Side-chain replacements in a nanobody against an SCP-2 protein

The target is a bacterial SCP-2 sterol transfer family protein: MIDQLFHDMEQQCDTTKVAKETSYYFSVDEARKTVFLSADGCRVVDGKATETADCVCKTSYTFLTRIWHEGYVPGVKDFLSGSIKSNNPAALQDLLKACGKI

The starting nanobody, numbered sequentially rather than by an antibody scheme, is: EVQLVESGGGLVQAGGSLRLSCVASGINISNSLIAWYRQPPGNERDWVATIYLSETEYADSVKGRFTVSRDNAKNTLYLQMNSLEPEDTATYYCWDQFEDIWGQGTLVTVSS

The predicted pose of the binder on its target:
């Protein structure tokens, strides 16, 4: 379930407009994924593949599926409730835009 | 280490104004969700206002009277409080969502 979502992320991202290489560390329930986004592609690695990710994102599989499969756009209320947490929400937006989800 | 330090509280008469500051260290406020909460005497903490990227949100009880803003160069969040009412009396806290860290609070007392 979670693995397939991140595999699909690798396949679906349009990286032709990526201006800056950005690293992401996702904590989704018990799963840990590192995503490297660059003009050359989106690459997902299991676990913590870098100590200094530009964006750390903590959420649940349920909330992530709302974004990824249902077109939900996270807003202030979702962060206030704790449904999603990030130290760099702007970079998270960039990833979602690259993958055509917002 | 993430730290948040509130200041600017004090005693003010109803109808008056105060500006609170929340100075952050250990995080970059321009990238963070940081919010103002308040705890009235004998009550639980209530959400007041949030700034997130370029968006602001306010609790209904303070809309039109309170304005949240930030100065990224000083890594500081502000709460401008106008038209204060005795019901605004509380200890005001800033909160960093990602680290789940609170400041020590600053007391605002609004007299009638």
């Amino acid at each position: 379930m979670i693995d397939q979502l991140f595999h699909d992320m690798e396949q679906q991202c349009d990286t032709t407009k990526v201006a800056k290489e950005t690293s992401y560390y996702f904590s989704v329930d018990e799963a840990r994924k590192t995503v490297f986004l660059s003009a050359d592609g989106c690459r997902v690695v299991d676990g913590k593949a870098t100590e200094t990710a530009d964006c750390v994102c903590k959420t649940s599989y349920t909330f992530l599926t709302r974004i990824w499969h249902e077109g939900y756009v996270p807003g202030v209320k979702d962060f206030l409730s704790g449904s999603i947490k990030s130290n760099n929400p702007a970079a998270l937006q960039d990833l979602l835009k690259a993958c055509g989800k917002i | 280490e993430v730290q948040l330090v509130e200041s600017g509280g004090g005693l003010v008469q109803a109808g008056g104004s105060l500006r609170l500051s929340c100075v952050a260290s250990g995080i970059n406020i321009s990238n963070s969700l940081i919010a103002w909460y308040r705890q009235p005497p004998g009550n639980e903490r209530d959400w007041v206002a949030t700034i997130y990227l370029s968006e602001t949100e306010y609790a209904d009880s303070v809309k039109g009277r309170f304005t949240v803003s930030r100065d990224n160069a000083k890594n500081t969040l502000y709460l401008q409080m106008n038209s204060l009412e005795p019901e605004d009396t509380a200890t005001y806290y800033c909160w960093d969502q990602f680290e789940d860290i609170w400041g020590q609070g600053t007391l605002v007392t609004v007299s009638s």

All structures and effects on binding are computed estimates, and none has been tested by experiment.

In the starting binder, Asn31 grazes target Asn87, Asn88 and Pro89, while Phe98 lies against target Val56, Lys58, Lys85, Ser86 and Asn87. With Asn31 to His and Phe98 to Met, would the modeled binder hold on more firmly?

Prediction: No, far less firmly. The model finds no reliable placement for it, so we cannot tell which replacement is responsible.

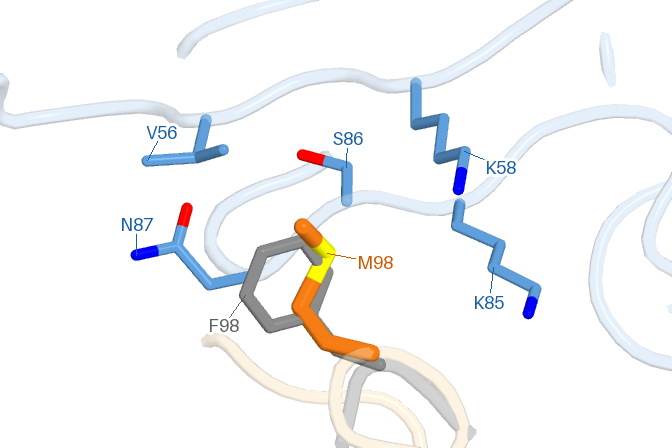
Phe98 to Met, with the old side chain gray, the new one orange, and target Val56, Lys58 and Lys85 through Asn87 blue. Each close-up shows one of several predicted models, with close polar atoms joined by dashes; some don't hold up in repeat predictions, and the text doesn't count them.

Binder Tyr52 touches target Val76, Phe79 and Pro89. Would Tyr52 to Met, together with Phe98 to Leu beside target Val56, be expected to mature affinity?

Prediction: No, the pair erodes affinity severely. No dependable complex emerges, leaving no contacts to explain the loss.

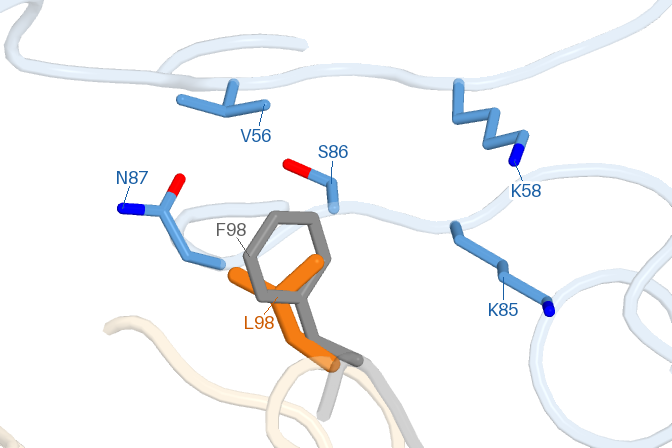
Phe98 to Leu beside target Val56, Lys58 and Lys85 through Asn87.

Binder Thr50 rests on target Val76. Can you tell me whether Thr50 to Leu, with Phe98 to Ser at the target's Val56 patch, improves or spoils predicted binding?

Prediction: It spoils it badly, and the binding position becomes uncertain. Serine may cover too little surface, or leucine may crowd Val76. We keep the starting design.

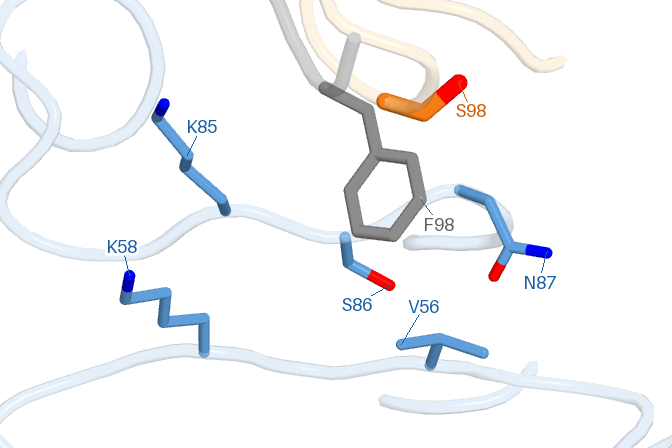
Phe98 to Ser beside target Val56, Lys58 and Lys85 through Asn87.

Return to binder Asn31, at the fringe of target Asn88, and Tyr52, on target Val76, Phe79 and Pro89. Would Asn31 to Leu and Tyr52 to Met give a firmer modeled hold?

Prediction: Yes, a firmer one, and this becomes the best design so far. Leu31 settles against target Asn88, Met52 keeps the tyrosine's partners, and binder Glu55 now touches target Val76 and hydrogen-bonds to its backbone. Flexible methionine may fit this nonpolar patch more easily, though either replacement could supply the gain.

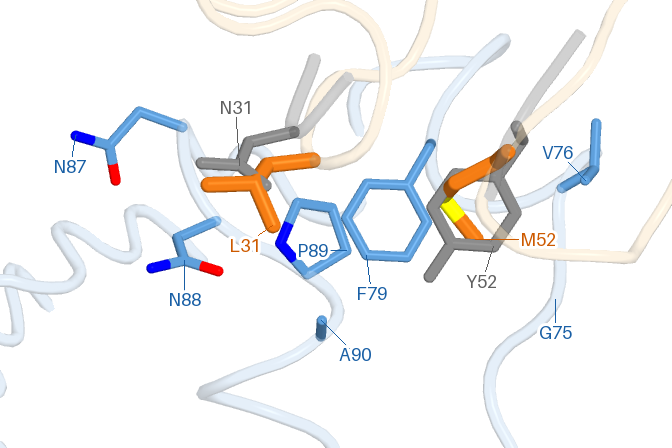
Tyr52 to Met and Asn31 to Leu near target Val76, Phe79, Asn88 and Pro89.

Binder Leu33 now touches target Phe79, and Leu53 touches target Pro89 and Ala90. Would Leu33 to Phe with Leu53 to Asn count as affinity-maturing in the model?

Prediction: Yes, affinity matures greatly, and both are carried forward. Phe33 spans target Val76, Phe79 and Leu80, while Asn53 stays against Ala90 and hydrogen-bonds to its backbone. Binder Met52 also reaches target Gly75, although Thr50 loses a contact with target Leu80. The broad ring probably buries more hydrophobic surface, and the amide offers a bond that leucine's side chain cannot; their shares are unknown.

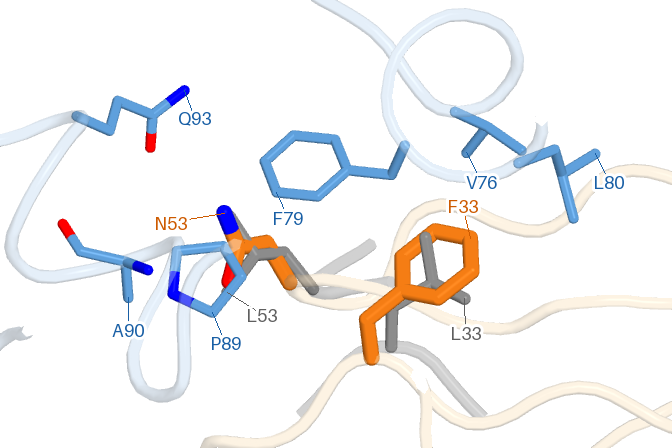
Leu33 to Phe and Leu53 to Asn near target Val76, Phe79, Leu80 and Ala90.

Binder Phe33 and Met52 share target Val76 and Phe79. Does Phe33 to Val with Met52 to Lys tend to improve or spoil computed binding?

Prediction: It spoils it by a wide margin, with no convincing bound arrangement. Shrinking one side chain and charging the other plausibly suits this greasy patch poorly.

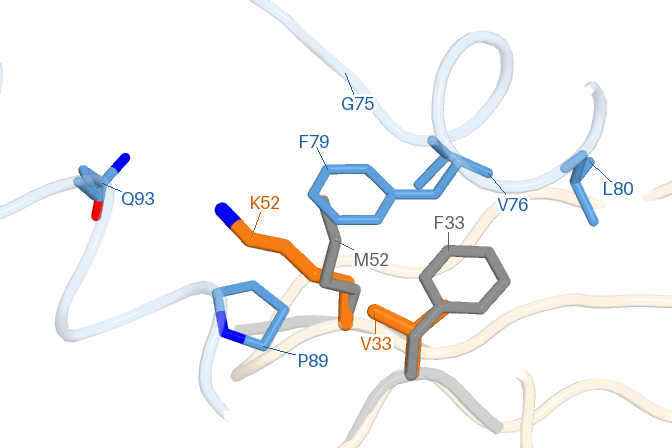
Met52 to Lys and Phe33 to Val, laid onto the earlier design's pose, near target Val76, Phe79, Leu80 and Pro89.

Binder Ser32 just brushes target Asn87, and Glu55 leans on target Val76. Given Ser32 to Gly and Glu55 to Asn, should we expect a firmer grip?

Prediction: No, about as firm as before, and neither is kept. Gly32 skims target Asn87 and Pro89, Asn55 makes no lasting contact, and Met52 leaves target Gly75. The lost contacts appear to matter little.

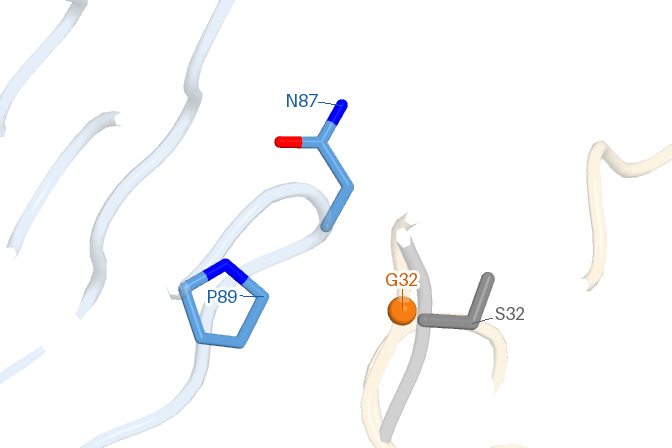
Ser32 to Gly beside target Asn87 and Pro89.

Binder Gln97 hydrogen-bonds to the backbone of target Phe79 and Ile84 and touches Phe79 and Lys85; Phe33 covers target Val76, Phe79 and Leu80. Would Gln97 to Asp with Phe33 to Leu mature predicted affinity?

Prediction: No, it erodes affinity. Asp97 forms a salt bridge with target Lys85 but loses the backbone bonds, and Leu33 reaches only Phe79. Binder Trp95 takes over from Trp47 at target Leu80. A charged carboxylate cannot donate hydrogen bonds, and the new charge pair apparently fails to offset the combined losses.

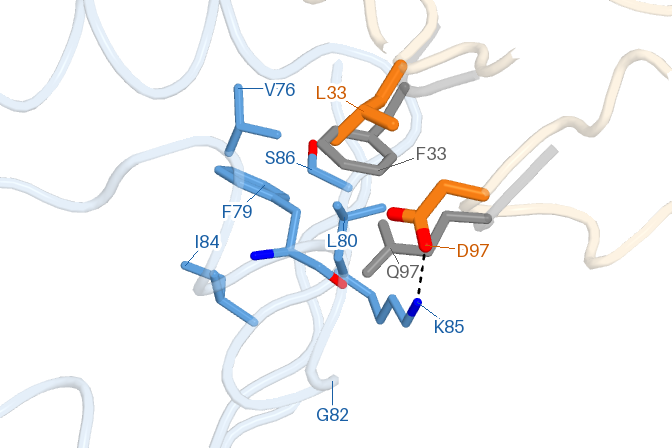
Gln97 to Asp and Phe33 to Leu near target Val76, Phe79, Leu80, Ile84 and Lys85.

Consider binder Ser32, at the edge of target Asn87, and Phe98, whose partners include target Lys58 and Lys85. Would you expect Ser32 to Ile with Phe98 to His to improve or spoil binding?

Prediction: It spoils it greatly. His98 keeps target Val56, Ser86 and Asn87 but loses both lysines, while Ile32 only grazes Asn87 and Pro89. A smaller, more polar ring may suit the lysines' hydrocarbon stems less well, although isoleucine could also contribute.

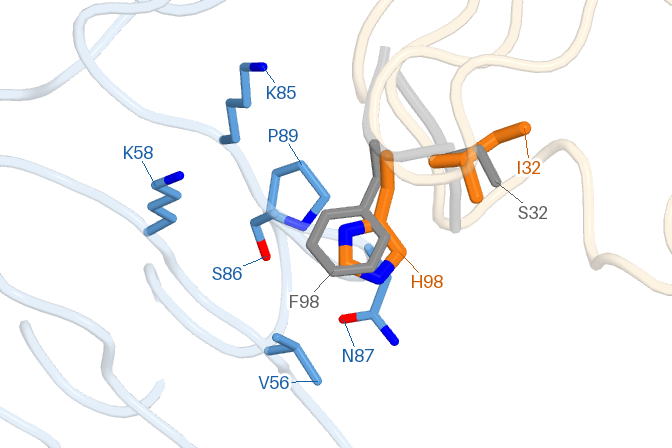
Phe98 to His and Ser32 to Ile near target Val56, Lys58, Lys85, Asn87 and Pro89.

Binder Phe33 sits on the target's Phe79 patch and Phe98 on its Val56 patch. With Phe33 to Tyr and Phe98 to Trp, would the modeled binder hold more firmly?

Prediction: No, far less firmly. It cannot be placed with confidence, perhaps because one or both sites tolerate added bulk or polarity poorly.

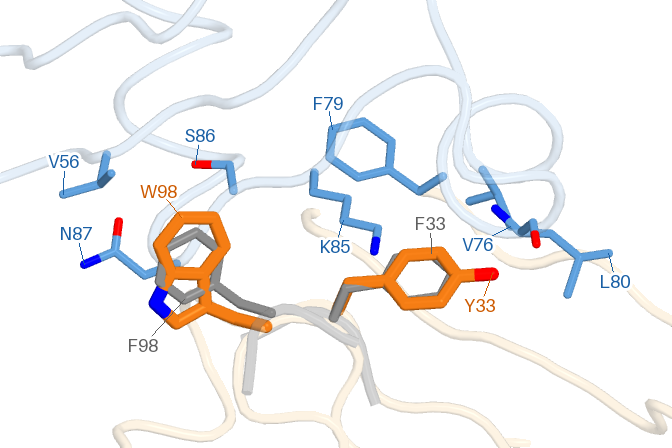
Phe98 to Trp and Phe33 to Tyr near target Val56, Val76, Phe79, Leu80 and Lys85.

Binder Ser32 still brushes target Asn87, and Gln97 bonds to the backbone of target Phe79 and Ile84. Are Ser32 to Ala and Gln97 to Asn affinity-maturing in the model?

Prediction: Yes, they mature affinity, and both join the best design so far. Asn97 keeps glutamine's contacts and adds a hydrogen bond to the backbone of target Ser86, while Ala32 remains peripheral. Binder Trp95 gains target Leu80, and Glu55 leaves target Val76. The shorter amide seems better matched to this stretch of backbone, though alanine's part is not separated out.

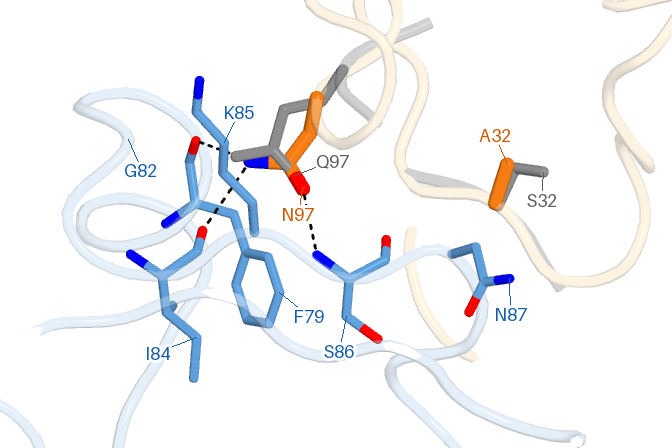
Gln97 to Asn and Ser32 to Ala near target Phe79 and Ile84 through Asn87.

Binder Ile29 has no persistent partner, whereas Phe98 meets target Val56, Lys58 and Lys85 through Asn87. Does Ile29 to Val with Phe98 to Leu improve or spoil predicted binding?

Prediction: It seems to do neither, and we keep the previous residues. Val29 stays out of contact, and Leu98 loses only target Lys58. Leucine apparently supplies enough nonpolar surface here. Met52 with Leu98 fares very poorly in the starting design, so this tolerance probably depends on the rest of the interface.

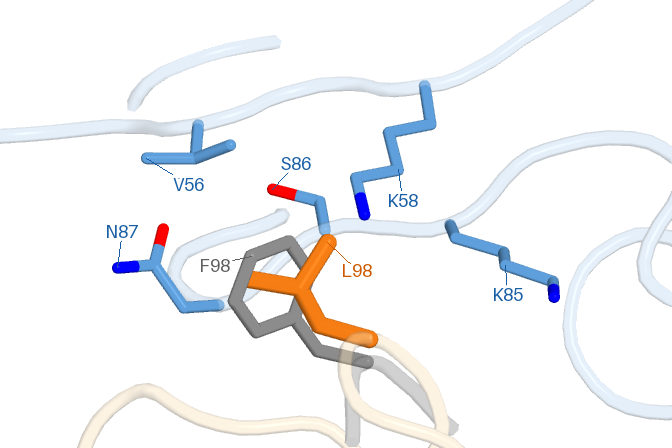
Phe98 to Leu among target Val56, Lys58 and Lys85 through Asn87.

Now pair Phe98 to Leu, on that same patch, with Phe33 to Leu, where the ring covers target Val76, Phe79 and Leu80. Would the computed hold be firmer?

Prediction: No, less firm. Leu98 retains all of phenylalanine's partners, but Leu33 touches only Phe79, and binder Asn97 loses its bond to target Ile84. Given the preceding trial, position 33 is the likelier cause.

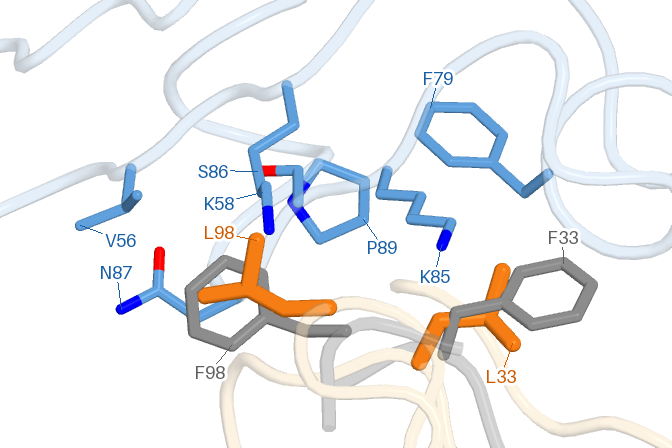
Phe98 to Leu and Phe33 to Leu near target Val56, Lys58, Phe79 and Lys85.

Binder Leu31 lies against target Asn88, and Phe33 against the target's Phe79 patch. Would Leu31 to His with Phe33 to Ile be expected to mature affinity?

Prediction: No, it erodes affinity sharply. His31 keeps Asn88, but Ile33 meets target Phe79 and Pro89 while missing Val76 and Leu80. Binder Asn97 loses its packing against target Phe79 and Lys85 and its bond to Ile84. The ring at 33 may therefore also help seat its neighbors.

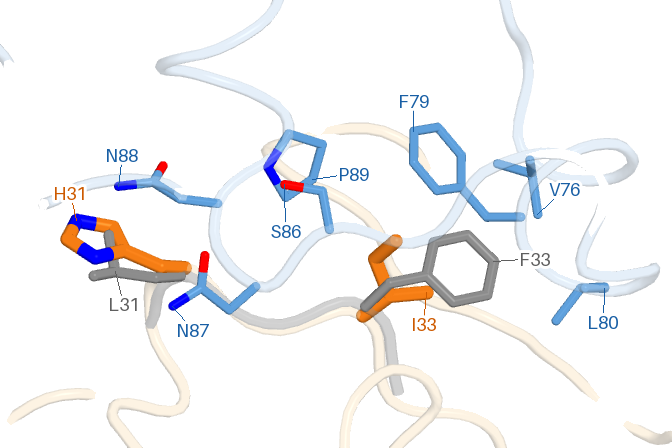
Phe33 to Ile and Leu31 to His near target Val76, Phe79, Leu80, Asn88 and Pro89.

Binder Glu99 makes no regular contact, while Phe98 occupies the target's Val56 patch. Tell me, does Phe98 to Leu with Glu99 to Phe improve or spoil modeled binding?

Prediction: It seems to do neither, so the best design so far stands. Leu98 gives up only target Lys58, and Phe99 finds no steady partner. A hydrophobic ring presumably adds little unless it reaches the target.

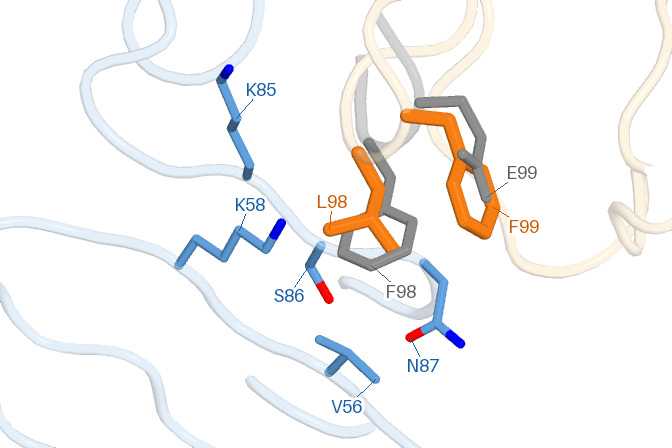
Phe98 to Leu and Glu99 to Phe, with target Val56, Lys58 and Lys85 through Asn87.

Binder Asn53 bonds to the backbone of target Ala90, and Phe33 spans target Val76, Phe79 and Leu80. With Phe33 to Trp and Asn53 to Ser, would the predicted grip tighten?

Prediction: No, it loosens greatly, and no trustworthy complex results. Tryptophan may be too large, or serine too short to keep the bond.

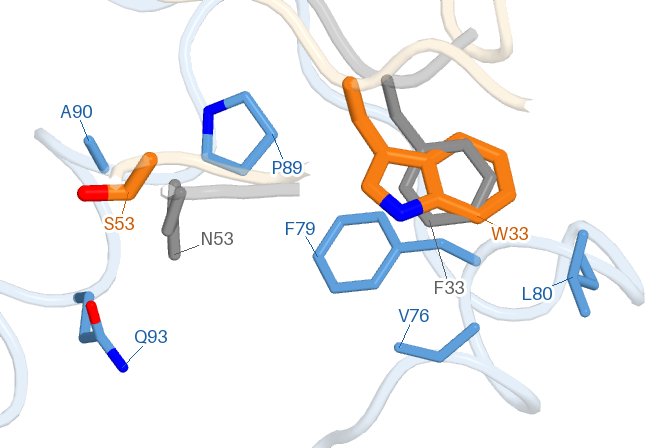
Phe33 to Trp and Asn53 to Ser near target Val76, Phe79, Leu80 and Ala90.

Binder Asp100 forms a salt bridge with target Lys85, and Phe33 rests on the target's Phe79 patch. Would Phe33 to Tyr with Asp100 to Glu mature computed affinity?

Prediction: No, it erodes affinity severely. Yet Tyr33 keeps the ring's partners and adds a hydrogen bond to the backbone of target Val76, while Glu100 keeps the salt bridge and lies against Lys85. The contacts do not explain this result, though burying a hydroxyl may cost more than its bond repays.

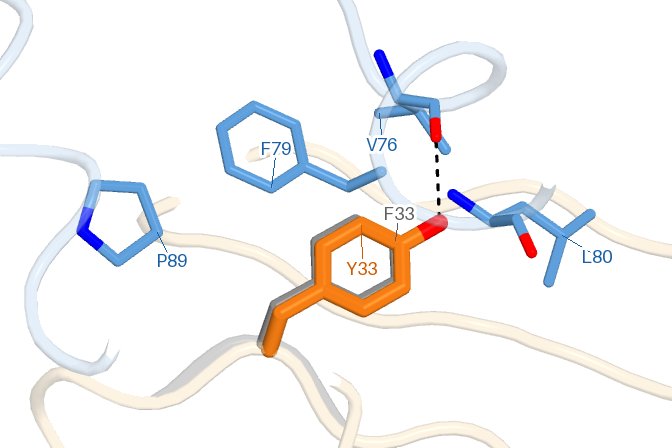
Phe33 to Tyr beside target Val76, Phe79, Leu80 and Pro89.

Binder Ala32 lightly touches target Asn87, next to Phe33 on target Val76, Phe79 and Leu80. Does Ala32 to Asp with Phe33 to Leu improve or spoil predicted binding?

Prediction: It spoils it badly. Asp32 still only grazes Asn87, Leu33 keeps only Phe79, and binder Asn97 loses its bonds to target Ile84 and Ser86 and its contact with Lys85. The loss exceeds those of the other Phe33 to Leu trials, suggesting that aspartate adds a penalty.

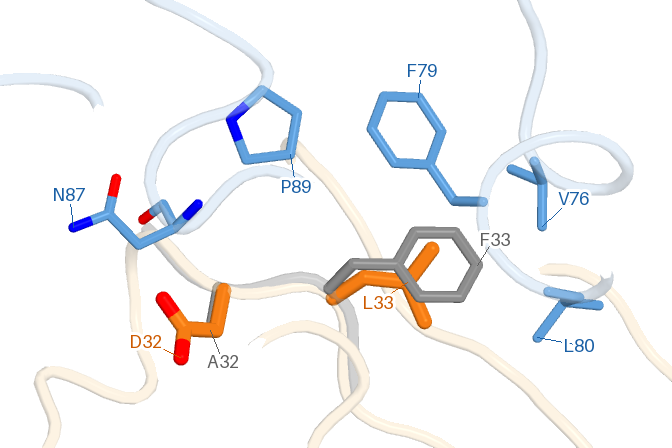
Phe33 to Leu and Ala32 to Asp near target Val76, Phe79, Leu80 and Asn87.

The best design overall carries Leu31, Ala32, Phe33, Met52, Asn53 and Asn97. It has a confidently modeled interface and is predicted to bind far better than the start: EVQLVESGGGLVQAGGSLRLSCVASGINISLAFIAWYRQPPGNERDWVATIMNSETEYADSVKGRFTVSRDNAKNTLYLQMNSLEPEDTATYYCWDNFEDIWGQGTLVTVSS

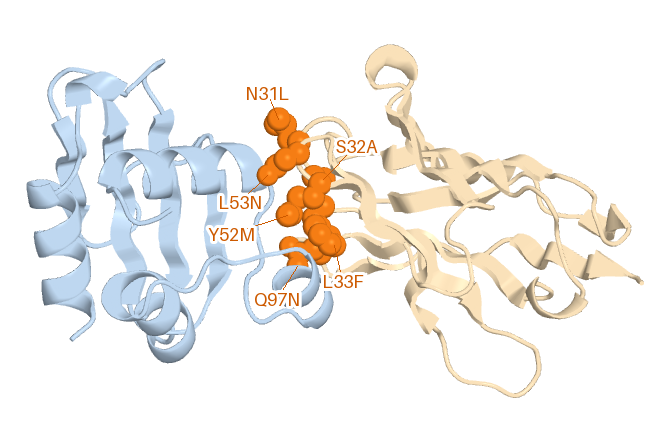
The final complex, with the target pale blue, the binder pale orange and side chains that differ from the start as orange spheres.

What, then, does this target want? The predictions favor phenylalanine at binder position 33, covering target Val76, Phe79 and Leu80, with Met52, Trp47 and Trp95 around the same hydrophobic patch. They favor short amides at 53 and 97, bonding to the target backbone at Ala90 and at Phe79, Ile84 and Ser86. Position 98 appears to need a nonpolar side chain against target Val56 and Lys85 through Asn87, either phenylalanine or, in the improved interface, leucine. Binder Leu31 on target Asn88 and Asp100 paired with target Lys85 complete the favored arrangement.

The predictions disfavor designs with smaller, larger or hydroxyl-bearing residues at 33, lysine at 52, aspartate at 32 or 97, and polar or oversized residues at 98. Methionine at 98 also fares poorly in its one pairing. Because every replacement comes with a partner, each of these preferences remains an inference.